The binder covered a largely hydrophobic surface of polyhydroxyalkanoic acid synthase from Alphaproteobacteria, where helices and loops rich in methionine and leucine flank several strands, with charged side chains among them. The binder itself was a helical minibinder of 82 residues.

Target sequence: MSNPLVIDIPHKLDRAEVRRRMAAKVGDLPKHIPGGMAEVRSSWPSEDRMNVVVSAMGQDVVCDLDVQDHLVRVSLVLPPLLGMMSGMIEAVVRERGRSVLEDKRKD

Starting binder: MSKHELTPEEVYRKMVELAKKGGFKAALEAIVERAADKFMELIDEEELSPEDEEERERRREELREEAREALMGVYLISELAA

Modelled complex:
Amino acid sequence: MSNPLVIDIPHKLDRAEVRRRMAAKVGDLPKHIPGGMAEVRSSWPSEDRMNVVVSAMGQDVVCDLDVQDHLVRVSLVLPPLLGMMSGMIEAVVRERGRSVLEDKRKD
Amino acid sequence: MSKHELTPEEVYRKMVELAKKGGFKAALEAIVERAADKFMELIDEEELSPEDEEERERRREELREEAREALMGVYLISELAA
Repeated sequence: MSNPLVIDIPHKLDRAEVRRRMAAKVGDLPKHIPGGMAEVRSSWPSEDRMNVVVSAMGQDVVCDLDVQDHLVRVSLVLPPLLGMMSGMIEAVVRERGRSVLEDKRKD
Repeated sequence: MSKHELTPEEVYRKMVELAKKGGFKAALEAIVERAADKFMELIDEEELSPEDEEERERRREELREEAREALMGVYLISELAA
């Protein structure tokens, strides 16, 4: 039984603004996918929860994003090949979130 | 710790440094290489790997591509959380 990788990404925005940015970004995801190599499905199971599945050739990465007042809780279910890499994956995702927040402080 | 393995904290720091200096794609490629290497080690330990060197390398490249495809999902999701 695989356990999801949970990463908390802090934010200082209103929940509504976070939701708006996430909705806009999910619409742009297909632009980053070369030649239909992956499929992105997304939905909002509730007002503050987004579910995203990225599927490529028999492998799924399933993500639940939970928008809270001060953070977005990202839960990733990784395929077996990546299961031993969770620590490296966490580091990279957290660093991406950190660097983007640094750029946004000009707001 | 007698196995000369990096601690989880050391791995974390090295990945952060790689992402800062080489960019996000370089960090993802490092994960691809390590995933393929670890899986080949498991296959070798189970005596399931091909004995032919050309077939072994083809298998390793297949694992790299599978890892890249799986990591595309992680990359896309990281854009949402940023």

All structures and binding outcomes here were computed, and none was tested experimentally. Each variant was made from, and compared with, the best design up to then, which I call the template. Substitutions are always in the binder.

M15F replaced a helix 1 methionine that rested on target Met88 and Val92. With it, the binder was predicted to hold the target far less firmly. No reliable complex emerged, perhaps because a rigid ring could not fit where the flexible chain had.

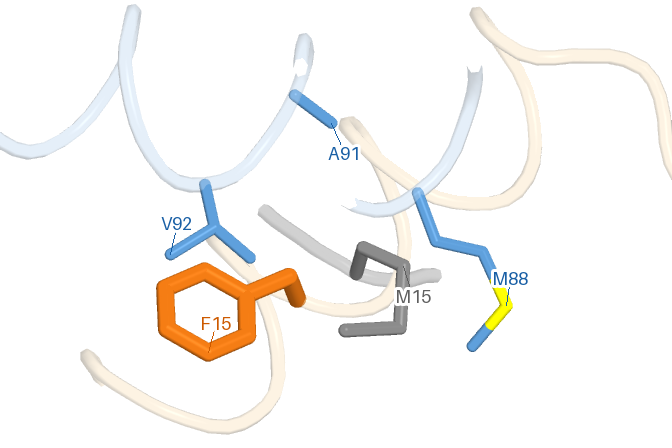
M15F laid onto the earlier design's pose, with the old side chain gray, the new one orange, and target Met88, Ala91 and Val92 blue. Each close-up shows one of several predicted models, with close polar atoms joined by dashes; some don't hold up in repeat predictions, and the text doesn't count them.

A27V, G73A and A82S enlarged three small residues. Binder Ala27 sat against target Val92, Gly73 grazed target Val54 and Val61, and Ala82 grazed target Lys25, Arg96 and Val100. Together they appeared to strongly disfavor modelled binding. The binder could not be placed with confidence; crowding at position 27 or 73 was plausible, but neither was isolated.

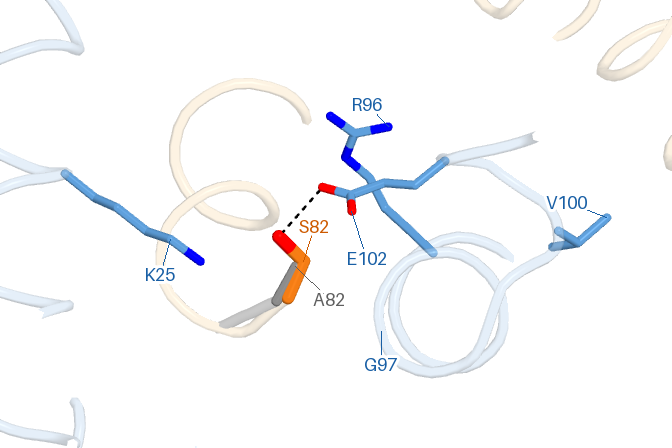
A82S near target Lys25, Arg96 and Val100.

M15A and E79R changed the methionine on target Met88 and Val92, and a glutamate that had a salt bridge to target Arg96 and a backbone hydrogen bond to target Lys25. The predicted effect on affinity was detrimental. Without a trustworthy pose, lost packing and repulsion between arginines were only candidate explanations.

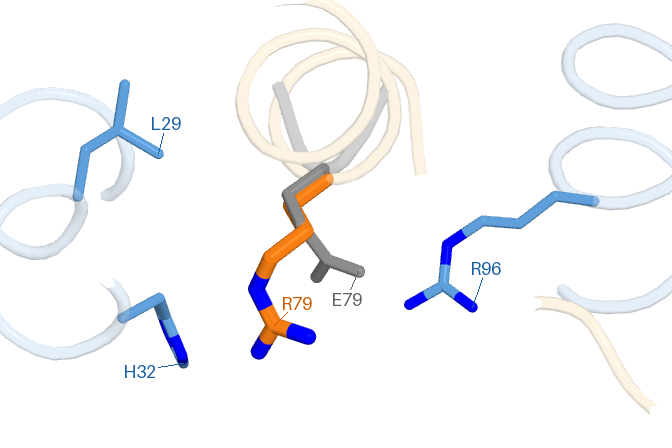
E79R with target Leu29, His32 and Arg96.

F39T and A82R altered a phenylalanine lying on target Leu81 and the terminal alanine that skimmed target Lys25, Arg96 and Val100. This variant showed roughly unchanged predicted binding. Thr39 hardly reached target Leu81, while Arg82 lay along target Arg96 and Val100 and made a backbone hydrogen bond to target Lys25, as binder Glu79 lost its own. The gains may have been offset by lost packing and neighboring positive charges.

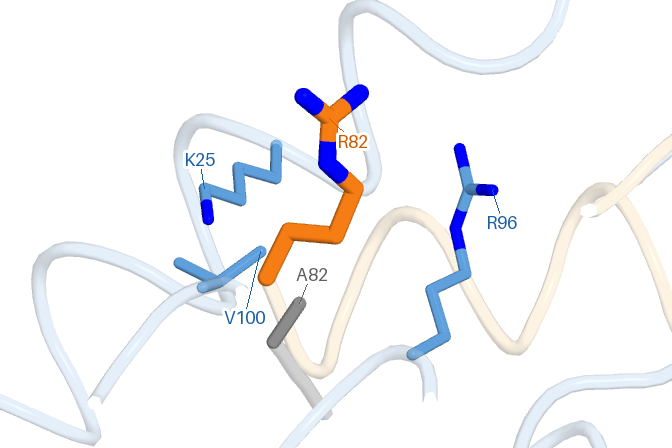
A82R beside target Lys25, Arg96 and Val100.

V74Y exchanged a helix 3 valine that contacted target Ile89. Binding was expected to fall sharply relative to the template. No dependable pose was found, suggesting too little room for tyrosine.

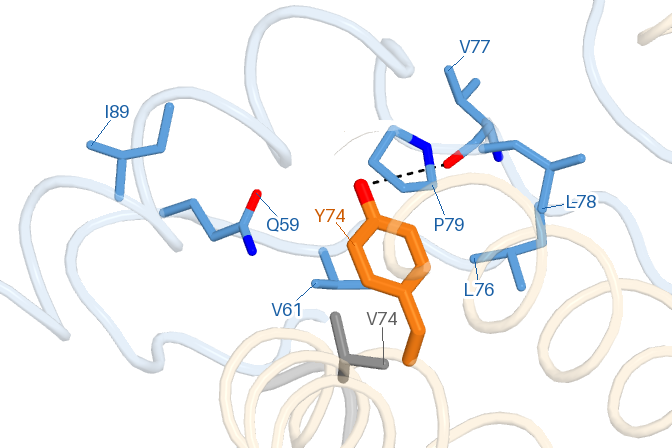
V74Y among target Val61, Leu76, Leu78 and Ile89.

A81I lengthened a helix 3 alanine that only just reached target Ile9 and Val74. What it did to predicted binding was improve it, and this became the template. Ile81 settled against target Ile9 and Gly97, probably filling spare hydrophobic space, although binder Glu79 lost its backbone hydrogen bond to target Lys25.

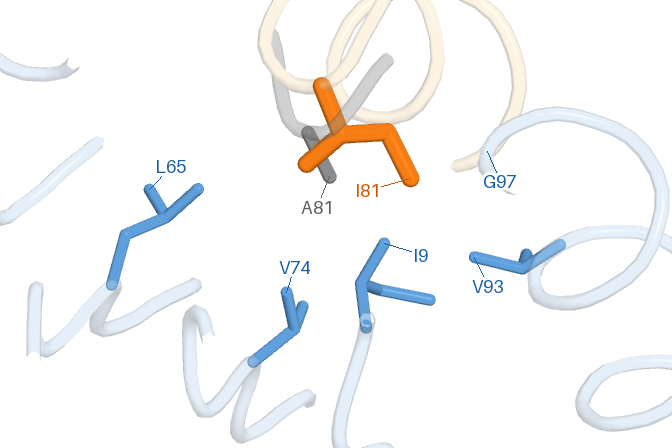
A81I with target Ile9, Val74, Val93 and Gly97.

F24S, L71K and M72W came together. Binder Phe24 had leaned on target Val92 and Arg96, Leu71 on target Leu82 and Ile89, and Met72 had brushed target Met37 and Ala38. The modelled binder held the target less firmly. Trp72 gained target Pro34, Met37 and Ala56, but Ser24 and Lys71 kept only marginal contact. Losing two hydrophobic side chains may have outweighed the new packing.

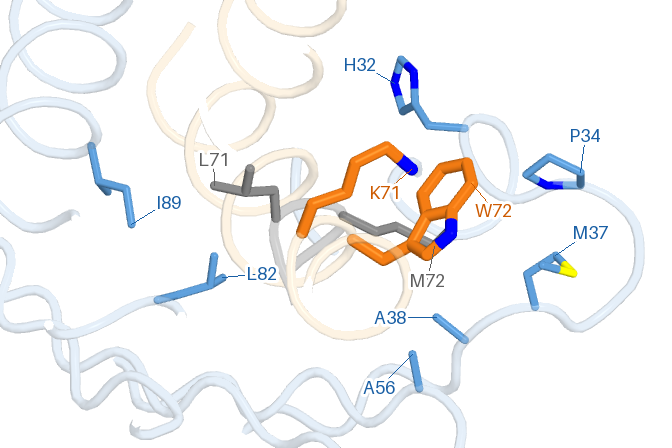
M72W and L71K with target Pro34, Met37, Ala56, Leu82 and Ile89.

Y12A removed a helix 1 ring that lay against target Ala91 and Arg94. Taken on its own, it appeared binding-neutral in the prediction and was not kept. Ala12 scarcely met target Ala91, so the ring had probably contributed little.

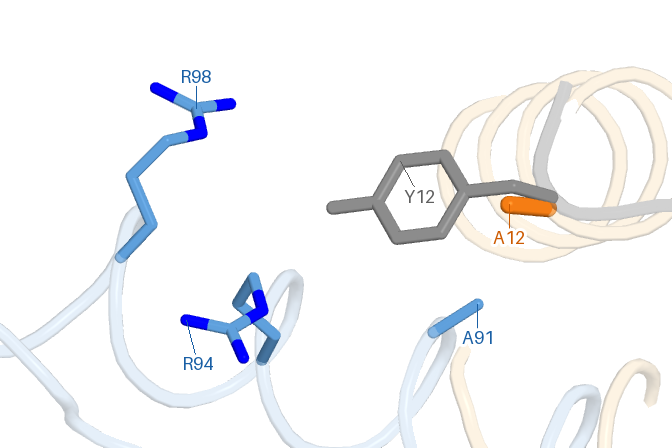
Y12A opposite target Ala91, Arg94 and Arg98.

K20R and A82S changed a lysine touching target Glu95 and the terminal alanine, by then against target Val100. The computed effect on affinity was beneficial, and both entered the template. Arg20 formed a salt bridge with target Glu95, despite nearby target Arg98, and Ser82 hydrogen-bonded to target Lys25 and touched target Arg96. Either polar gain could have been responsible.

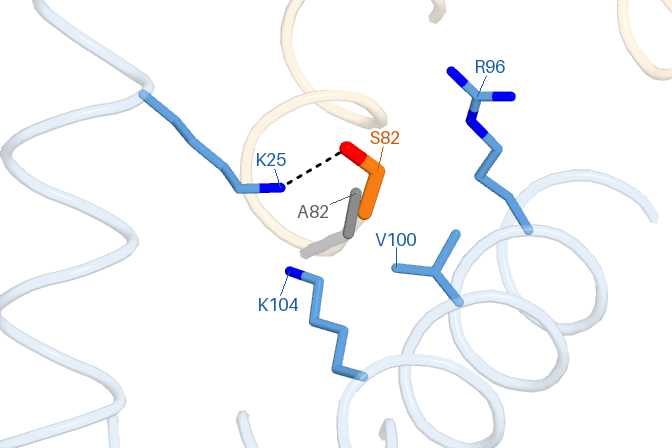
A82S with target Lys25, Arg96, Val100 and Lys104.

A19L extended a helix 1 alanine at the fringe of target Glu95. The variant showed about the same predicted binding and was set aside. Leu19 reached that glutamate, but binder Arg20 stopped packing against it and binder Ala27 left target Val92, which looked like an even trade.

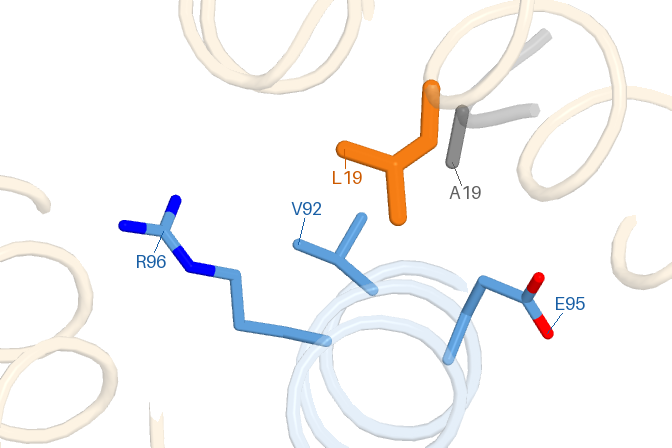
A19L near target Val92, Glu95 and Arg96.

V11L, Y12A and E69D were combined. Binder Val11 had contacted target Met88, Tyr12 had covered target Glu90 and Ala91 and hydrogen-bonded to target Arg94, and Glu69 had touched target Met57. Binding was expected to increase, and all three were carried forward. Leu11 had no steady partner and Ala12 little contact, whereas Asp69 fitted against target Ala56, Met57 and Gln59, and binder Ala70 gained target Pro79. A closer fit of helix 3 was a possible reason, though Asp69 was never tested alone.

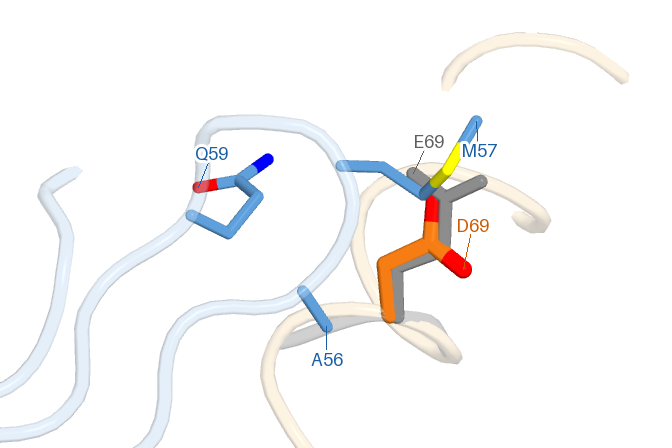
E69D beside target Ala56, Met57 and Gln59.

A12Y, F24E and A27M replaced an alanine grazing target Ala91, the phenylalanine on target Val92 and Arg96, and an alanine on target Val92. As a set, they appeared to disfavor computed binding. Tyr12 regained target Ala91 and Arg94, Glu24 formed a salt bridge with target Arg96, and Met27 spread over target Ala91, Val92 and Glu95. However, binder positions 15 and 24 lost target Val92, and Val16 and Arg20 lost packing on target Glu95, so the new contacts may have displaced better ones.

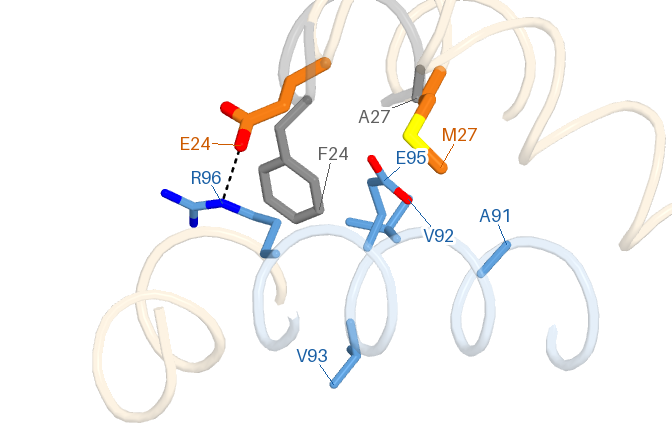
F24E and A27M with target Ala91, Val92, Glu95 and Arg96.

L42Q, E66Q and S82D altered a leucine on target Met84, a glutamate skimming target Gln59 and Leu81, and the serine engaging target Lys25 and Arg96. The expected effect on affinity was harmful. Gln66 made a backbone hydrogen bond to target Gln59 and Asp82 a salt bridge to target Arg96, but Gln42 nearly let go of target Met84. That hydrophobic loss perhaps mattered more.

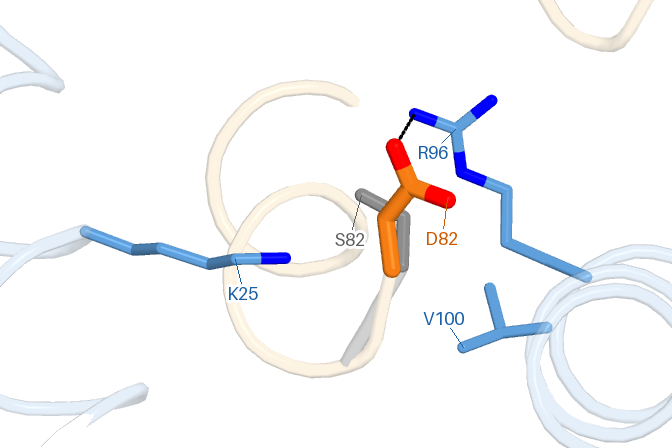
S82D with target Lys25, Arg96 and Val100.

F24T, E66K and S82A changed that same glutamate and serine, plus the phenylalanine on target Val92 and Arg96. The variant showed essentially unchanged modelled binding, so the template stayed. Thr24 made only faint contact, Lys66 gained a backbone hydrogen bond to target Gln59, and Ala82 retained the one to target Lys25. Binder Leu28 picked up target Val92, possibly compensating for the missing ring.

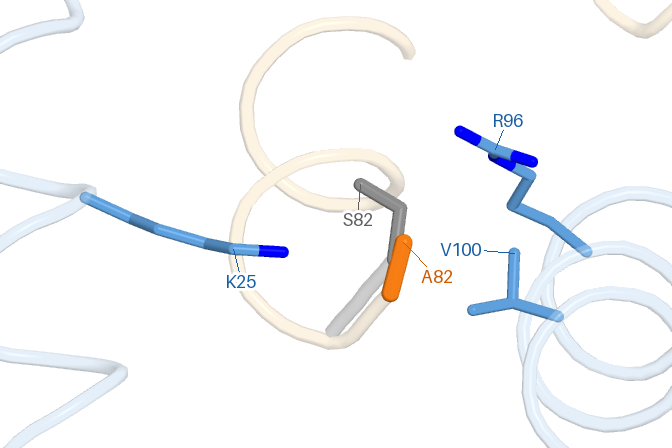
S82A near target Lys25, Arg96 and Val100.

L71F swapped the helix 3 leucine seated on target Leu82 and Ile89. Binding was expected to drop far below the template's. Phe71 lost target Ile89 and only brushed target Leu82, while binder Met15 lost target Val92. Shape seemed to matter here beyond hydrophobicity.

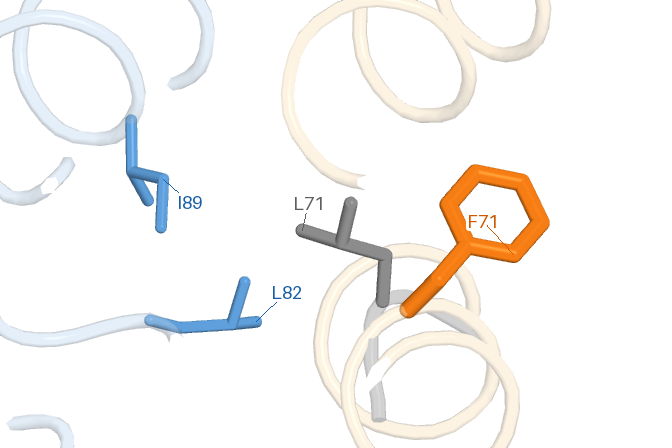
L71F with target Leu82 and Ile89.

A35L, F39M and L80Y replaced an alanine against target Met85, the phenylalanine on target Leu81, and a leucine nestled among target Lys25, Val26, Leu29 and Leu65. What they did to predicted binding was reduce it greatly. No convincing complex remained; overfilling at position 35 or 80 was a reasonable guess.

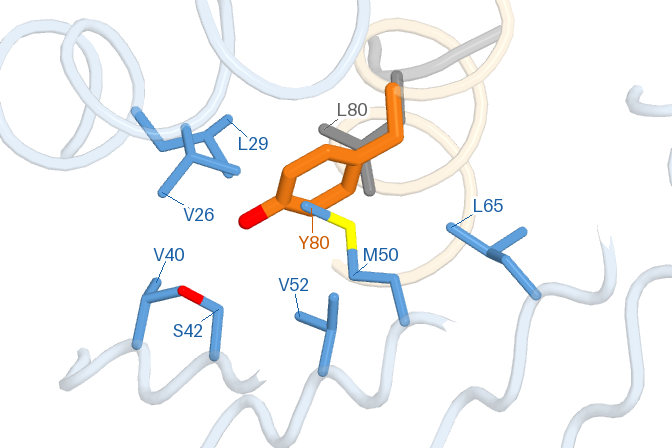
L80Y among target Val26, Leu29, Met50 and Leu65.

A67R changed a helix 3 alanine in contact with target Leu81. With it, the binder was predicted to grip the target much less firmly. Its placement became uncertain, presumably because a long, charged chain suited this close hydrophobic contact poorly.

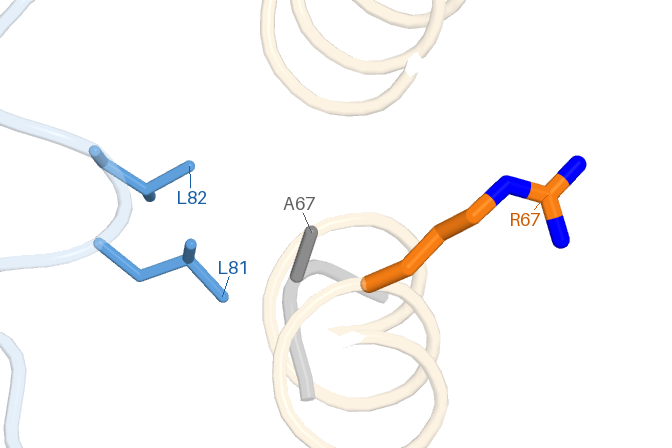
A67R laid onto the earlier design's pose, beside target Leu81 and Leu82.

D69Q, V74I and E79K all fell in helix 3. Binder Asp69 had met target Ala56, Met57 and Gln59, binder Val74 had met target Ile89, and Glu79 had touched target Leu29 and paired with target Arg96. Jointly they appeared to disfavor predicted binding heavily. Gln69 hydrogen-bonded to target Gln59 and Ile74 added target Leu76, but Lys79 put a positive charge beside target Arg96. Charge reversal was a likely contributor, consistent with the E79R variant, although neither isolated it.

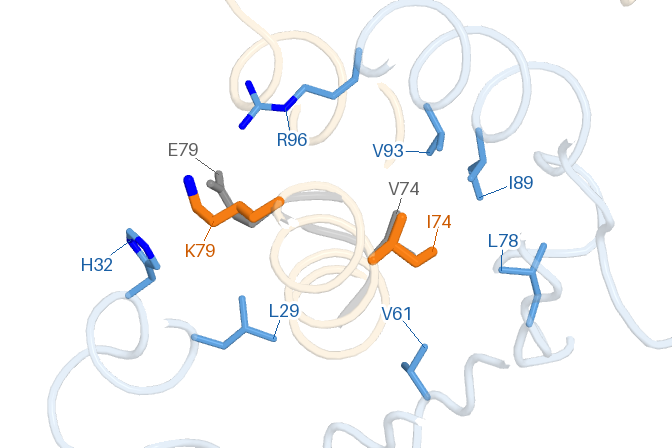
V74I and E79K with target Leu29, His32, Ile89 and Arg96.

A30F, I31M and Y75M changed an alanine grazing target Met88, an isoleucine on target Met85, Met88 and Ile89, and a tyrosine without a stable target partner. The predicted effect on affinity was beneficial, and all three were kept. Met31 lay on target Met88 and Val92, while Phe30 stayed marginal and Met75 unengaged. Helix 1 contacts shifted: binder Ala12 gained target Ala91 and Val92, Arg13 reached target Glu95, and Arg20 lost its salt bridge. The binder may have reseated, but the contacts did not clearly explain the gain.

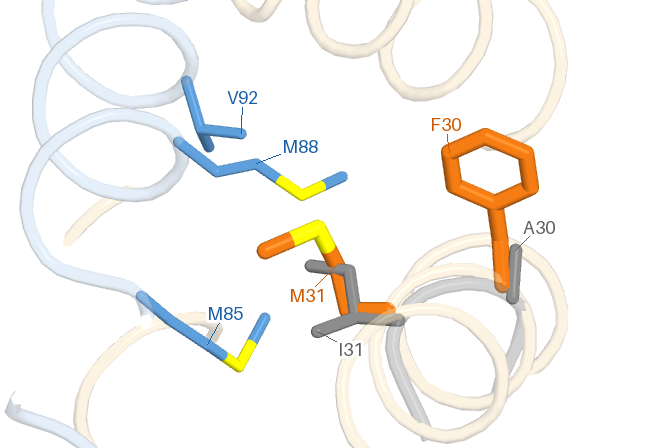
I31M and A30F, with the old binder laid onto the new pose, near target Met85, Met88 and Val92.

That variant was the best overall, with a confidently modelled interface and far better predicted binding than the start. It carried V11L, Y12A, K20R, A30F, I31M, E69D, Y75M, A81I and A82S.

Final binder: MSKHELTPEELARKMVELARKGGFKAALEFMVERAADKFMELIDEEELSPEDEEERERRREELREEARDALMGVMLISELIS

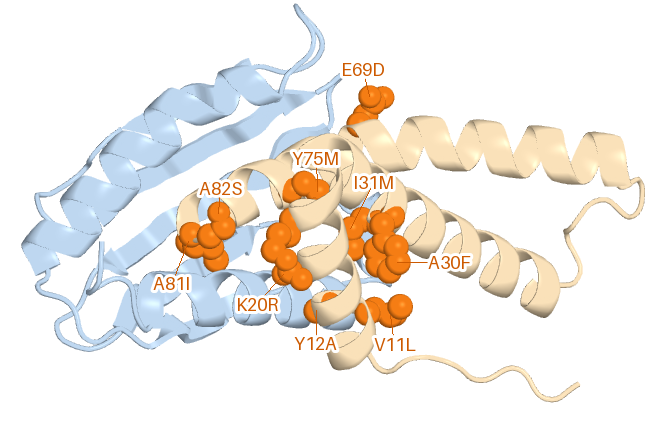
The whole final complex, with the target pale blue, the binder pale orange, and side chains that differ from the start as orange spheres.

For this target, the predictions favored a closely fitted aliphatic face on helix 3: binder Leu71 on target Leu82, binder Val74 on target Val61 and Ile89, binder Leu76, Ile77 and Leu80 against the strands and adjoining helix, and isoleucine over alanine at position 81. Binder Met15 and Met31 covered target Val92 and Met88 between them, and binder Phe39 and Leu42 covered target Leu81 and Met84. Among polar positions, the favored designs had Glu79 paired with target Arg96, a short Asp69 by target Gln59, and a small terminal residue hydrogen-bonding to target Lys25.

The predictions argued most directly against the aromatic rings tried at binder positions 15, 71 and 74, and against arginine at 67. With less certainty, since the substitutions came in groups, they also disfavored positive charge at 79, a polar residue at 42, and extra bulk at 27, 35, 73 or 80.